Q: What is the target?

A: A SPOR domain-containing protein from an unclassified Prosthecochloris, possibly just one domain of it.

Q: Here are the starting sequences.

Target: MLENLRSRITKKSEKTVVEALLAEDGPKAAKLFLMQLENYPDPALDALSRMRLNAYREALGQNNTTADLSQTSGFILQFGSFGSYDNAREMADRIGTSIPVSIFRENGLHKIRSSNTFSSRREAERAAATLPFNSFVMEQR

Minibinder: MSDREEILKLIEELMKILSKINSDRARMLYETLQELYYFIKKKSKFPVQAFLYLIKQYGKRVEKEVKKNS

The two are predicted to dock like this:
């Protein structure tokens, strides 16, 4: 009887997400979350996996920035500027389903910017054109 | 106490323990648990058995981190 209840954690979607959350290797975790979303879609878990993938991509962007004293030739997209963190987070969650974004605090405002940098303005503009959100291209400093 | 409330209480207890440990790994575990806490709190349904198993595994990691830093 109890063994049948334990079989619930053997669902491929649930097992994959649990393995991903327990993985201590960032690339491994990201691969598992992507596998769940692509191979084992599950409405109870899909939002968590997308959120974790966005966090991984954000951390990857931060690692590049802190490791090399930030290259000055990069371009990013800014999607909005909000006085409320909660409003910025809600919009960033929506945008994050399309492109990884991070929230930055500048001058008392919460600004939503792409987590990735683009190597040229034209590349950033191409990315912006594929998105259903207003944004502008800026140089990262 | 519901299963949701029990899981959330366990997460809060682990986060409290981790908040007293000054290590990069404790901070990482804390932030992971905090994100999971808000996910569970916002969802009307979530996979209870899978998350109980997950939180038990995190509990083991917290114990290891406490011993390592005590």
């Amino acid at each position: 009887m109890l063994e049948n209840l334990r079989s619930r954690i053997t669902k491929k979607s649930e097992k994959t997400v649990v393995e991903a959350l327990l993985a201590e290797d960032g690339p491994k975790a990201a691969k598992l979350f992507l596998m769940q979303l692509e191979n084992y879609p599950d409405p109870a878990l899909d939002a968590l996996s997308r959120m974790r993938l966005n966090a991984y991509r954000e951390a990857l962007g931060q690692n590049n920035t802190t490791a090399d004293l930030s290259q000055t030739s990069g371009f990013i997209l800014q999607f909005g500027s909000f006085g409320s963190y909660d409003n910025a987070r809600e919009m960033a969650d929506r945008i994050g389903t399309s492109i990884p974004v991070s929230i930055f605090r500048e001058n008392g405002l919460h600004k939503i910017r792409s987590s990735n940098t683009f190597s040229s303005r034209r590349e950033a503009e191409r990315a912006a054109a594929t998105l259903p959100f207003n944004s502008f291209v800026m140089e990262q400093r | 106490m519901s299963d949701r409330e029990e899981i959330l209480k366990l997460i809060e207890e682990l986060m409290k323990i981790l908040s007293k440990i000054n290590s990069d790994r404790a901070r990482m575990l804390y932030e992971t648990l905090q994100e999971l806490y808000y996910f569970i709190k916002k969802k009307s349904k979530f996979p209870v058995q899978a998350f109980l198993y997950l939180i038990k595994q995190y509990g083991k990691r917290v114990e290891k981190e406490v011993k390592k830093n005590s």

Where does the binder sit?

A: Its second and third helices cover a mostly helical patch, with the target's L21, L22, L45 and L48 flanked by its charged E24 and R52. All structures and outcomes here are model predictions, untested by experiment. Each variant is compared with the template, the best design so far.

Q: Is E31F+E35D+Y38F predicted to bind more weakly or more strongly than the starting template?

A: More strongly, by the prediction, and it becomes the template. On the binder's second helix, E31 and Y38 have no steady contacts. F31 now lies against target F79, G80, N134 and S135, and F38 against target F82, N87 and E90. D35 keeps the salt bridge to target R52 and adds target M51. Burying the rings plausibly helps, though no swap is isolated.

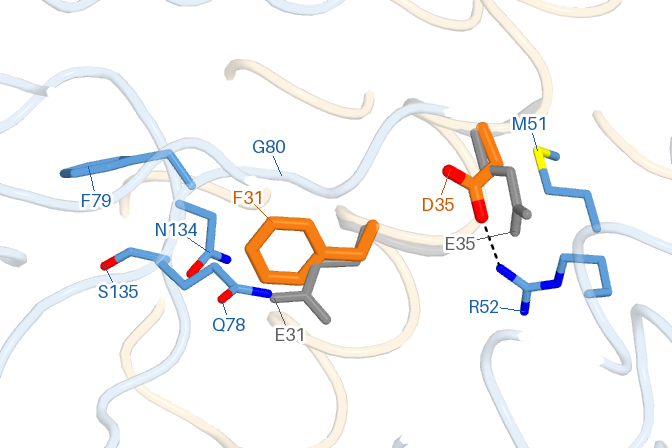
E31F and E35D near target M51, R52, F79 and N134, with the old binder overlaid on the new pose, old side chains gray, new ones orange and target residues blue. Each close-up shows one of several predicted models, with close polar atoms joined by dashes; some don't hold up in repeat predictions, and the text doesn't count them.

Q: Were the binder to carry Y53L, how would it fare?

A: Likely worse. From the third helix, the tyrosine touches target L2, L5, R6, I9 and V18 and hydrogen-bonds to R6. Leucine reaches only L5, apparently too small to span this patch.

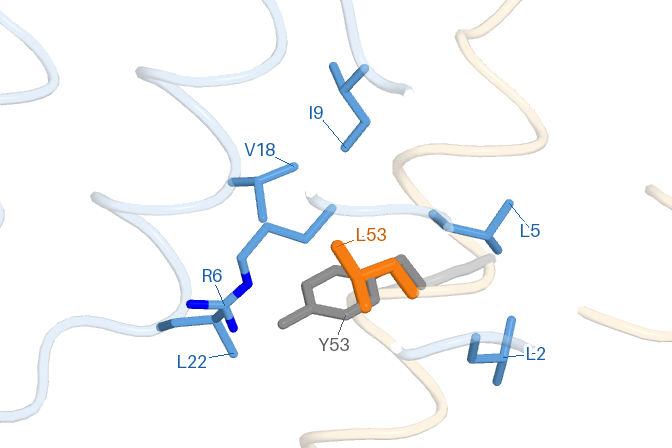
Y53L with target L5, R6, I9 and V18.

Q: Does Y30G improve or worsen binding?

A: It is predicted to improve it, and is carried forward. The second-helix tyrosine rests on target N134, which glycine hardly touches. But the first helix gains contacts: binder E12 pairs with target R94, and binder S19 and K20 hydrogen-bond to the target backbone at L131 and A129. Removing the ring may let that helix settle closer.

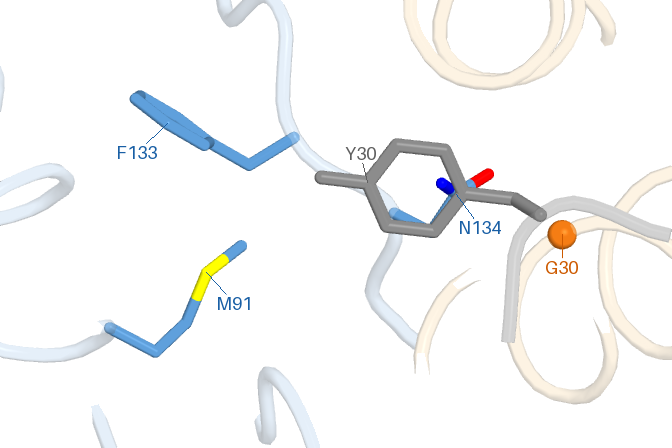
Y30G with target M91, F133 and N134.

Q: What does A26E+L52Y+Y58K do to complex formation?

A: It is predicted to disfavour it strongly. Binder position 26 loses its faint touch on target N134, and 52 most of its contact with target L5. K58 keeps the tyrosine's hydrogen bond to the backbone of target L21 but stops packing against that leucine, while binder R61 lets go of target L22. Poorer cover of these leucines may contribute.

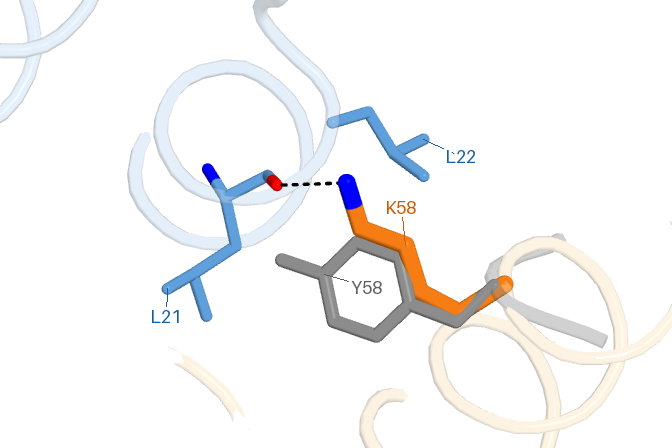
Y58K with target L21 and L22.

Q: What happens to predicted binding with Q49F?

A: It likely stays put, and the template stands. The third-helix glutamine lies against target R8 and hydrogen-bonds to it. Phenylalanine keeps only the packing, so that bond seems dispensable.

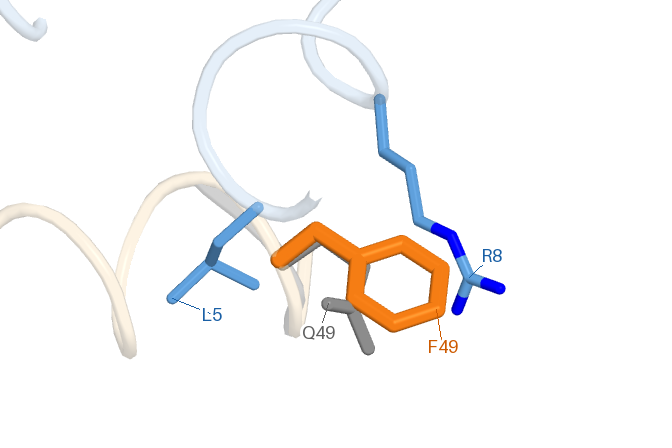
Q49F with target L5 and R8.

Q: Is K41Y expected to bind more weakly or more strongly?

A: Much more weakly, in the model. The second-helix lysine forms a salt bridge with target E90, despite the like charge of target R94 nearby. Tyrosine finds no steady partner, and binder S19 loses its hold on the target's L131–F133 loop. The charge pair may help seat the whole binder.

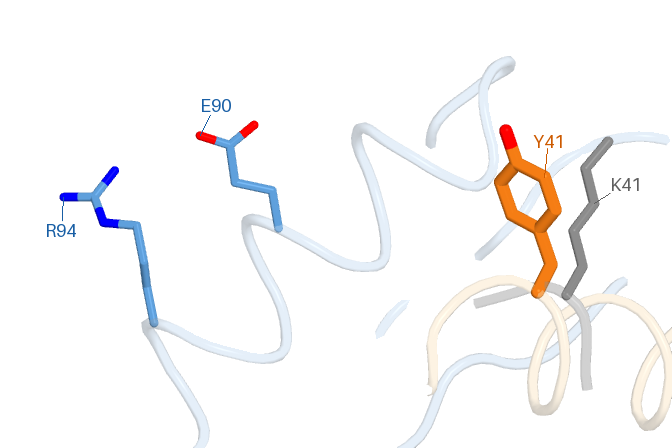
K41Y with target E90 and R94.

Q: How would a binder with L54V fare?

A: Likely better, and this is the new template. The third-helix leucine contacts target L21 and L22; valine keeps both and adds V18. Binder Y53 also gains target L22, and binder F39 target A47, although binder Q49 loses its hydrogen bond. The shorter side chain may allow a snugger fit.

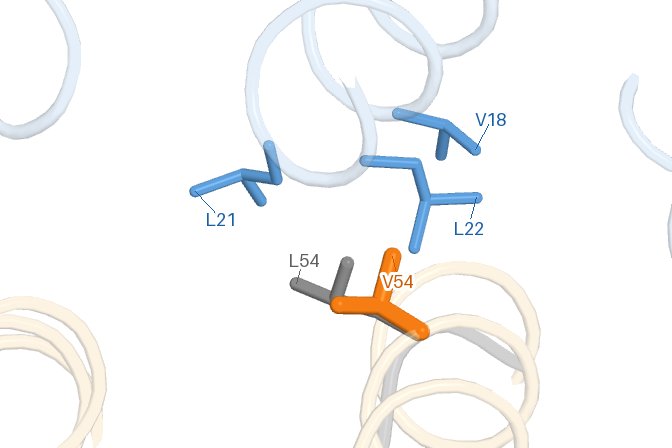
L54V with target V18, L21 and L22.

Q: Does M28H+G30Y+T32K improve or worsen binding?

A: It is predicted to worsen it greatly. On the second helix, position 28 makes no steady contact either way. K32 trades threonine's hydrogen bond to target R52 for one to the backbone of target A23. The restored Y30 only grazes target F79 and N134, and binder E12 and S19 lose the bonds that arrived with glycine. That fits crowding at 30, but lysine could share the blame.

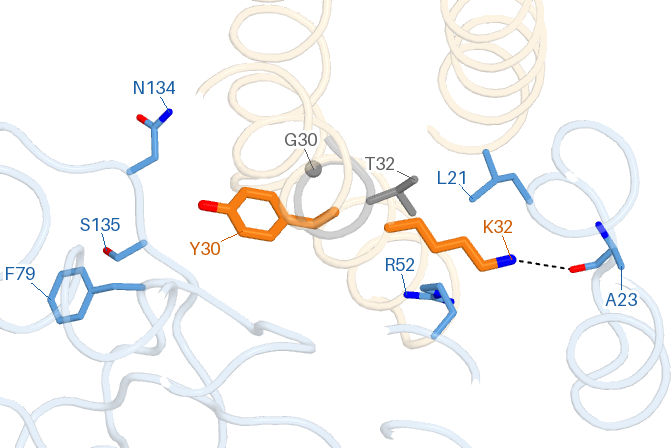
T32K and G30Y with target A23, R52, F79 and N134.

Q: What is the outlook for complex formation with L18K?

A: It is predicted to be disfavoured. The first-helix leucine only brushes target N134, whereas lysine hydrogen-bonds to it. Yet binder E12 loses target R94, and binder S19 loses target L131 and P132. The new bond seems to come at the expense of that helix's placement.

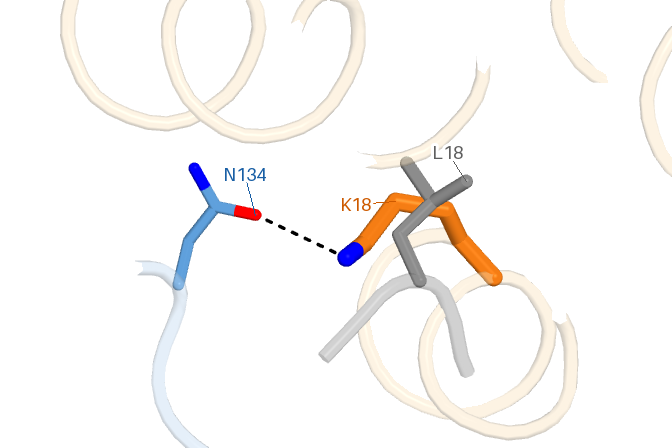
L18K with target N134.

Q: What happens to modelled binding with F39E+K42Y+Q57L?

A: It likely goes down. On the second helix, E39 replaces a ring against target A47 and L48 with a charge against L48 and M51, probably a poor match for nonpolar neighbours. Y42 turns a salt bridge with target E90 into a hydrogen bond and packing. Position 57 touches target L22 either way. The individual costs cannot be separated.

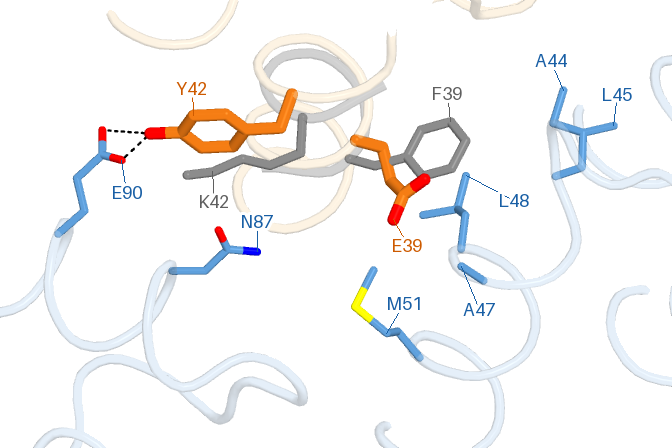
F39E and K42Y with target A47, L48, M51 and E90.

Q: Is K20I+F31V+D35V predicted to bind more weakly or more strongly?

A: Far more weakly, as modelled, and the pose shifts. Isoleucine cannot make binder K20's hydrogen bonds to the backbone of target A129 and T130. V31 keeps none of the ring's contacts, and V35 still touches target R52 but cannot pair with its charge. Any of these losses could matter.

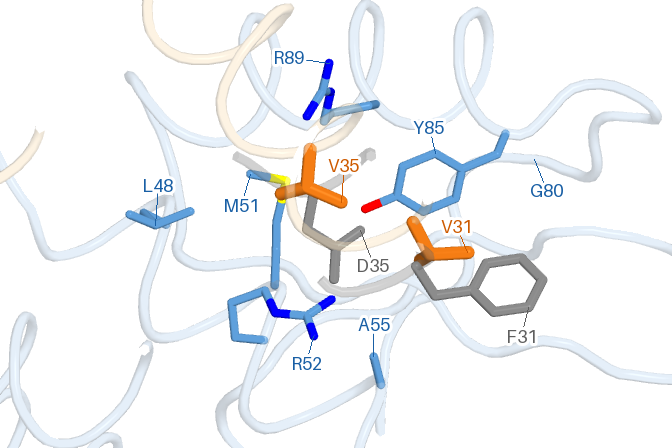
F31V and D35V with target M51, R52 and G80.

Q: How would the binder fare with L36A+F39Y+A50K?

A: Likely far worse. Alanine at 36 gives up leucine's contacts with target L21 and L48. Y39 keeps target L48 and hydrogen-bonds to the backbone of target A44, while K50 leaves target I9 for a salt bridge with target E14. Binder P47 and F51 both lose target L45. The new polar bonds apparently cannot repay the lost nonpolar packing.

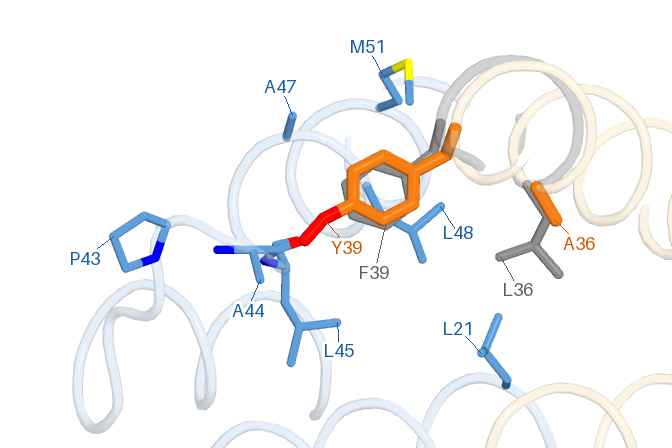
F39Y and L36A with target L21, A44 and L48.

Q: Does F31L improve or worsen binding?

A: It is expected to worsen it. Leucine keeps target N134, S135 and F136 but misses the strand residues F79 and G80, and binder Q34 loses target F82. A broad, flat ring seems better able to bridge strand and loop.

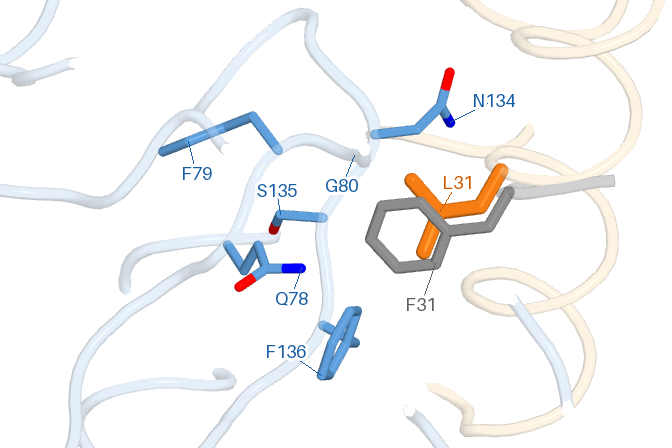
F31L with target F79, G80, N134, S135 and F136.

Q: What does R27T do to complex formation?

A: It is predicted to leave it about the same, and is not kept. The second-helix arginine lies against target F136, while threonine only skims S135 and F136. Binder K20 also loses its bond to target T130. Neither contact appears essential.

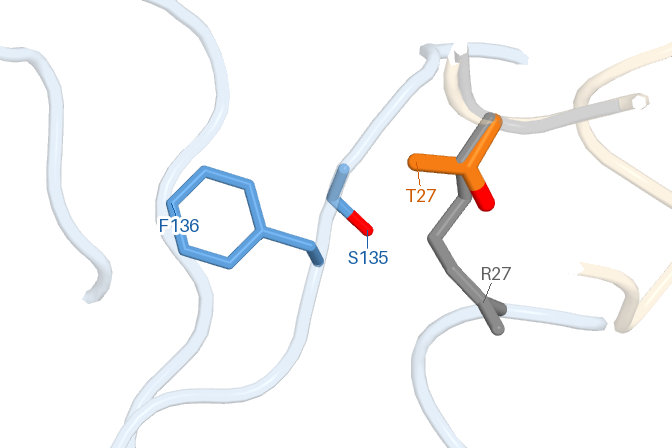
R27T with target S135 and F136.

Q: What happens to computed binding with Q57F?

A: It likely holds steady, so the template stays. Both side chains reach target L22 from the third helix, and with the ring present, binder V54 loses that leucine. The extra bulk may just redistribute the packing.

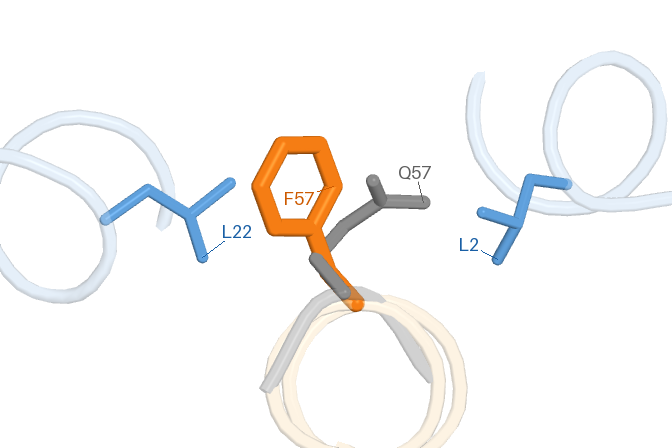
Q57F with target L2 and L22.

Q: Is S19N expected to bind more weakly or more strongly?

A: Much more weakly, according to the prediction. The first-helix serine hydrogen-bonds to the backbone of target L131 and nestles against P132, F133 and N134. Asparagine keeps all but N134, and binder K20 loses its bond to target T130. Such modest changes do not explain so large a drop.

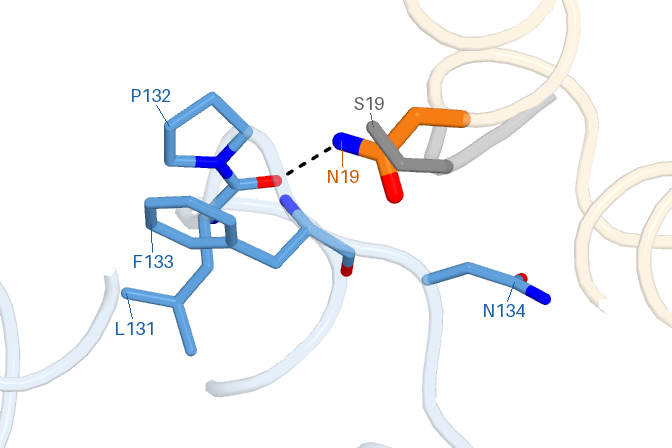
S19N with target L131, P132, F133 and N134.

Q: How would a binder carrying K16F+S19Y+Y53F fare?

A: Likely worse. Position 16 hardly touches target P132 either way, and F53 keeps tyrosine's contacts while adding target I9. Y19 lies along the target's L131–F133 loop without serine's hydrogen bond, and binder K20 loses both backbone bonds. Position 19 is a plausible culprit, though not isolated.

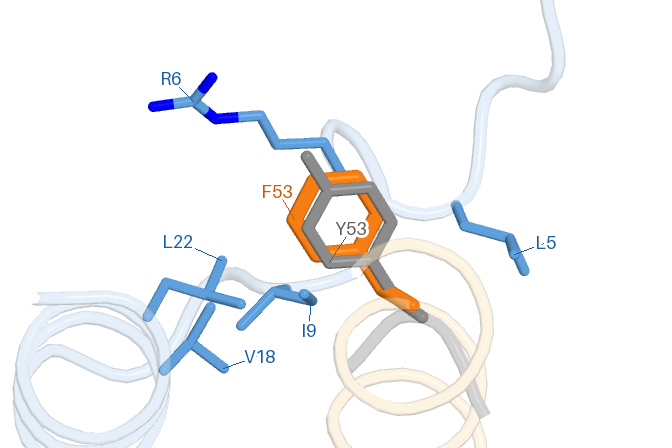
Y53F with target L5, R6, I9, V18 and L22.

Q: Does K56I improve or worsen binding?

A: Neither; it looks neutral in the model and is not adopted. The third-helix lysine has no steady contact. Isoleucine reaches target L2, at the chain's tip, which may be too mobile to offer much.

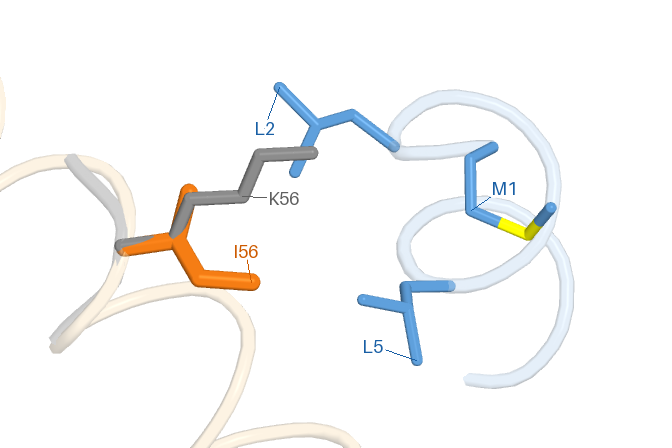
K56I with target M1, L2 and L5.

Q: What is the outlook for complex formation with S19F+F38I+Y58I?

A: It is predicted to be disfavoured, with a shifted pose. F19 loses serine's hydrogen bond and touches only target N134. I38 leaves target F82, N87, E90 and M91 for L109, and I58 loses target L21 and scarcely meets L22. Disturbing these separate footholds together may explain the shift.

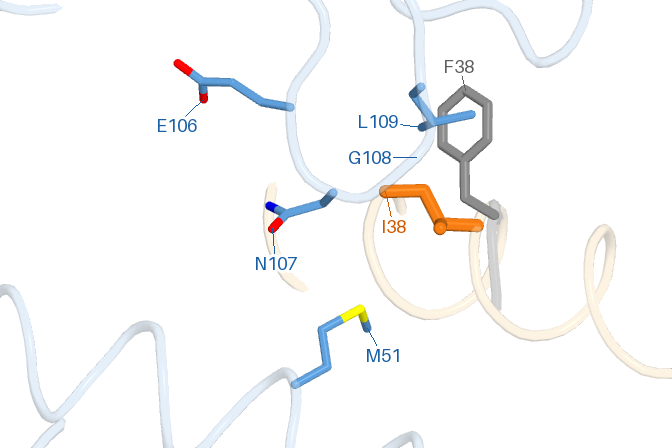
F38I with target M51 and E106–L109, the old binder overlaid on the new pose.

Q: Which design comes out best?

A: The one carrying Y30G+E31F+E35D+Y38F+L54V, predicted to bind far better than the start, with a confidently modelled interface.

Its sequence: MSDREEILKLIEELMKILSKINSDRARMLGFTLQDLYFFIKKKSKFPVQAFLYVIKQYGKRVEKEVKKNS

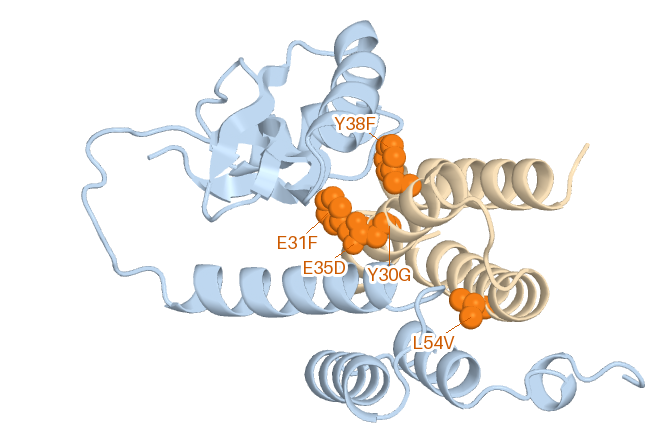
The final complex, with the target pale blue, the binder pale orange and side chains that differ from the start as orange spheres.

Q: What does this target want from a binder?

A: The predictions favor a ring at binder position 31, across target F79, G80 and N134–F136, and a large aromatic at 53, by the target's first helices. They favor small side chains close by: glycine at 30, valine at 54, and serine at 19 against the target's L131–N134 loop. Binder K41 supplies the positive charge for target E90.

Less certainly, since these changed only in groups, they favor nonpolar or aromatic packing from binder L36, F38, F39 and Y58, an acid at 35 for target R52, and binder K20 for backbone hydrogen bonds. Binder positions 27, 49, 56 and 57 tolerate the swaps tried.

They argue against shrinking the rings at 31 and 53, enlarging 19 or 30, removing the charge at 41, and gaining a polar bond at the cost of established contacts.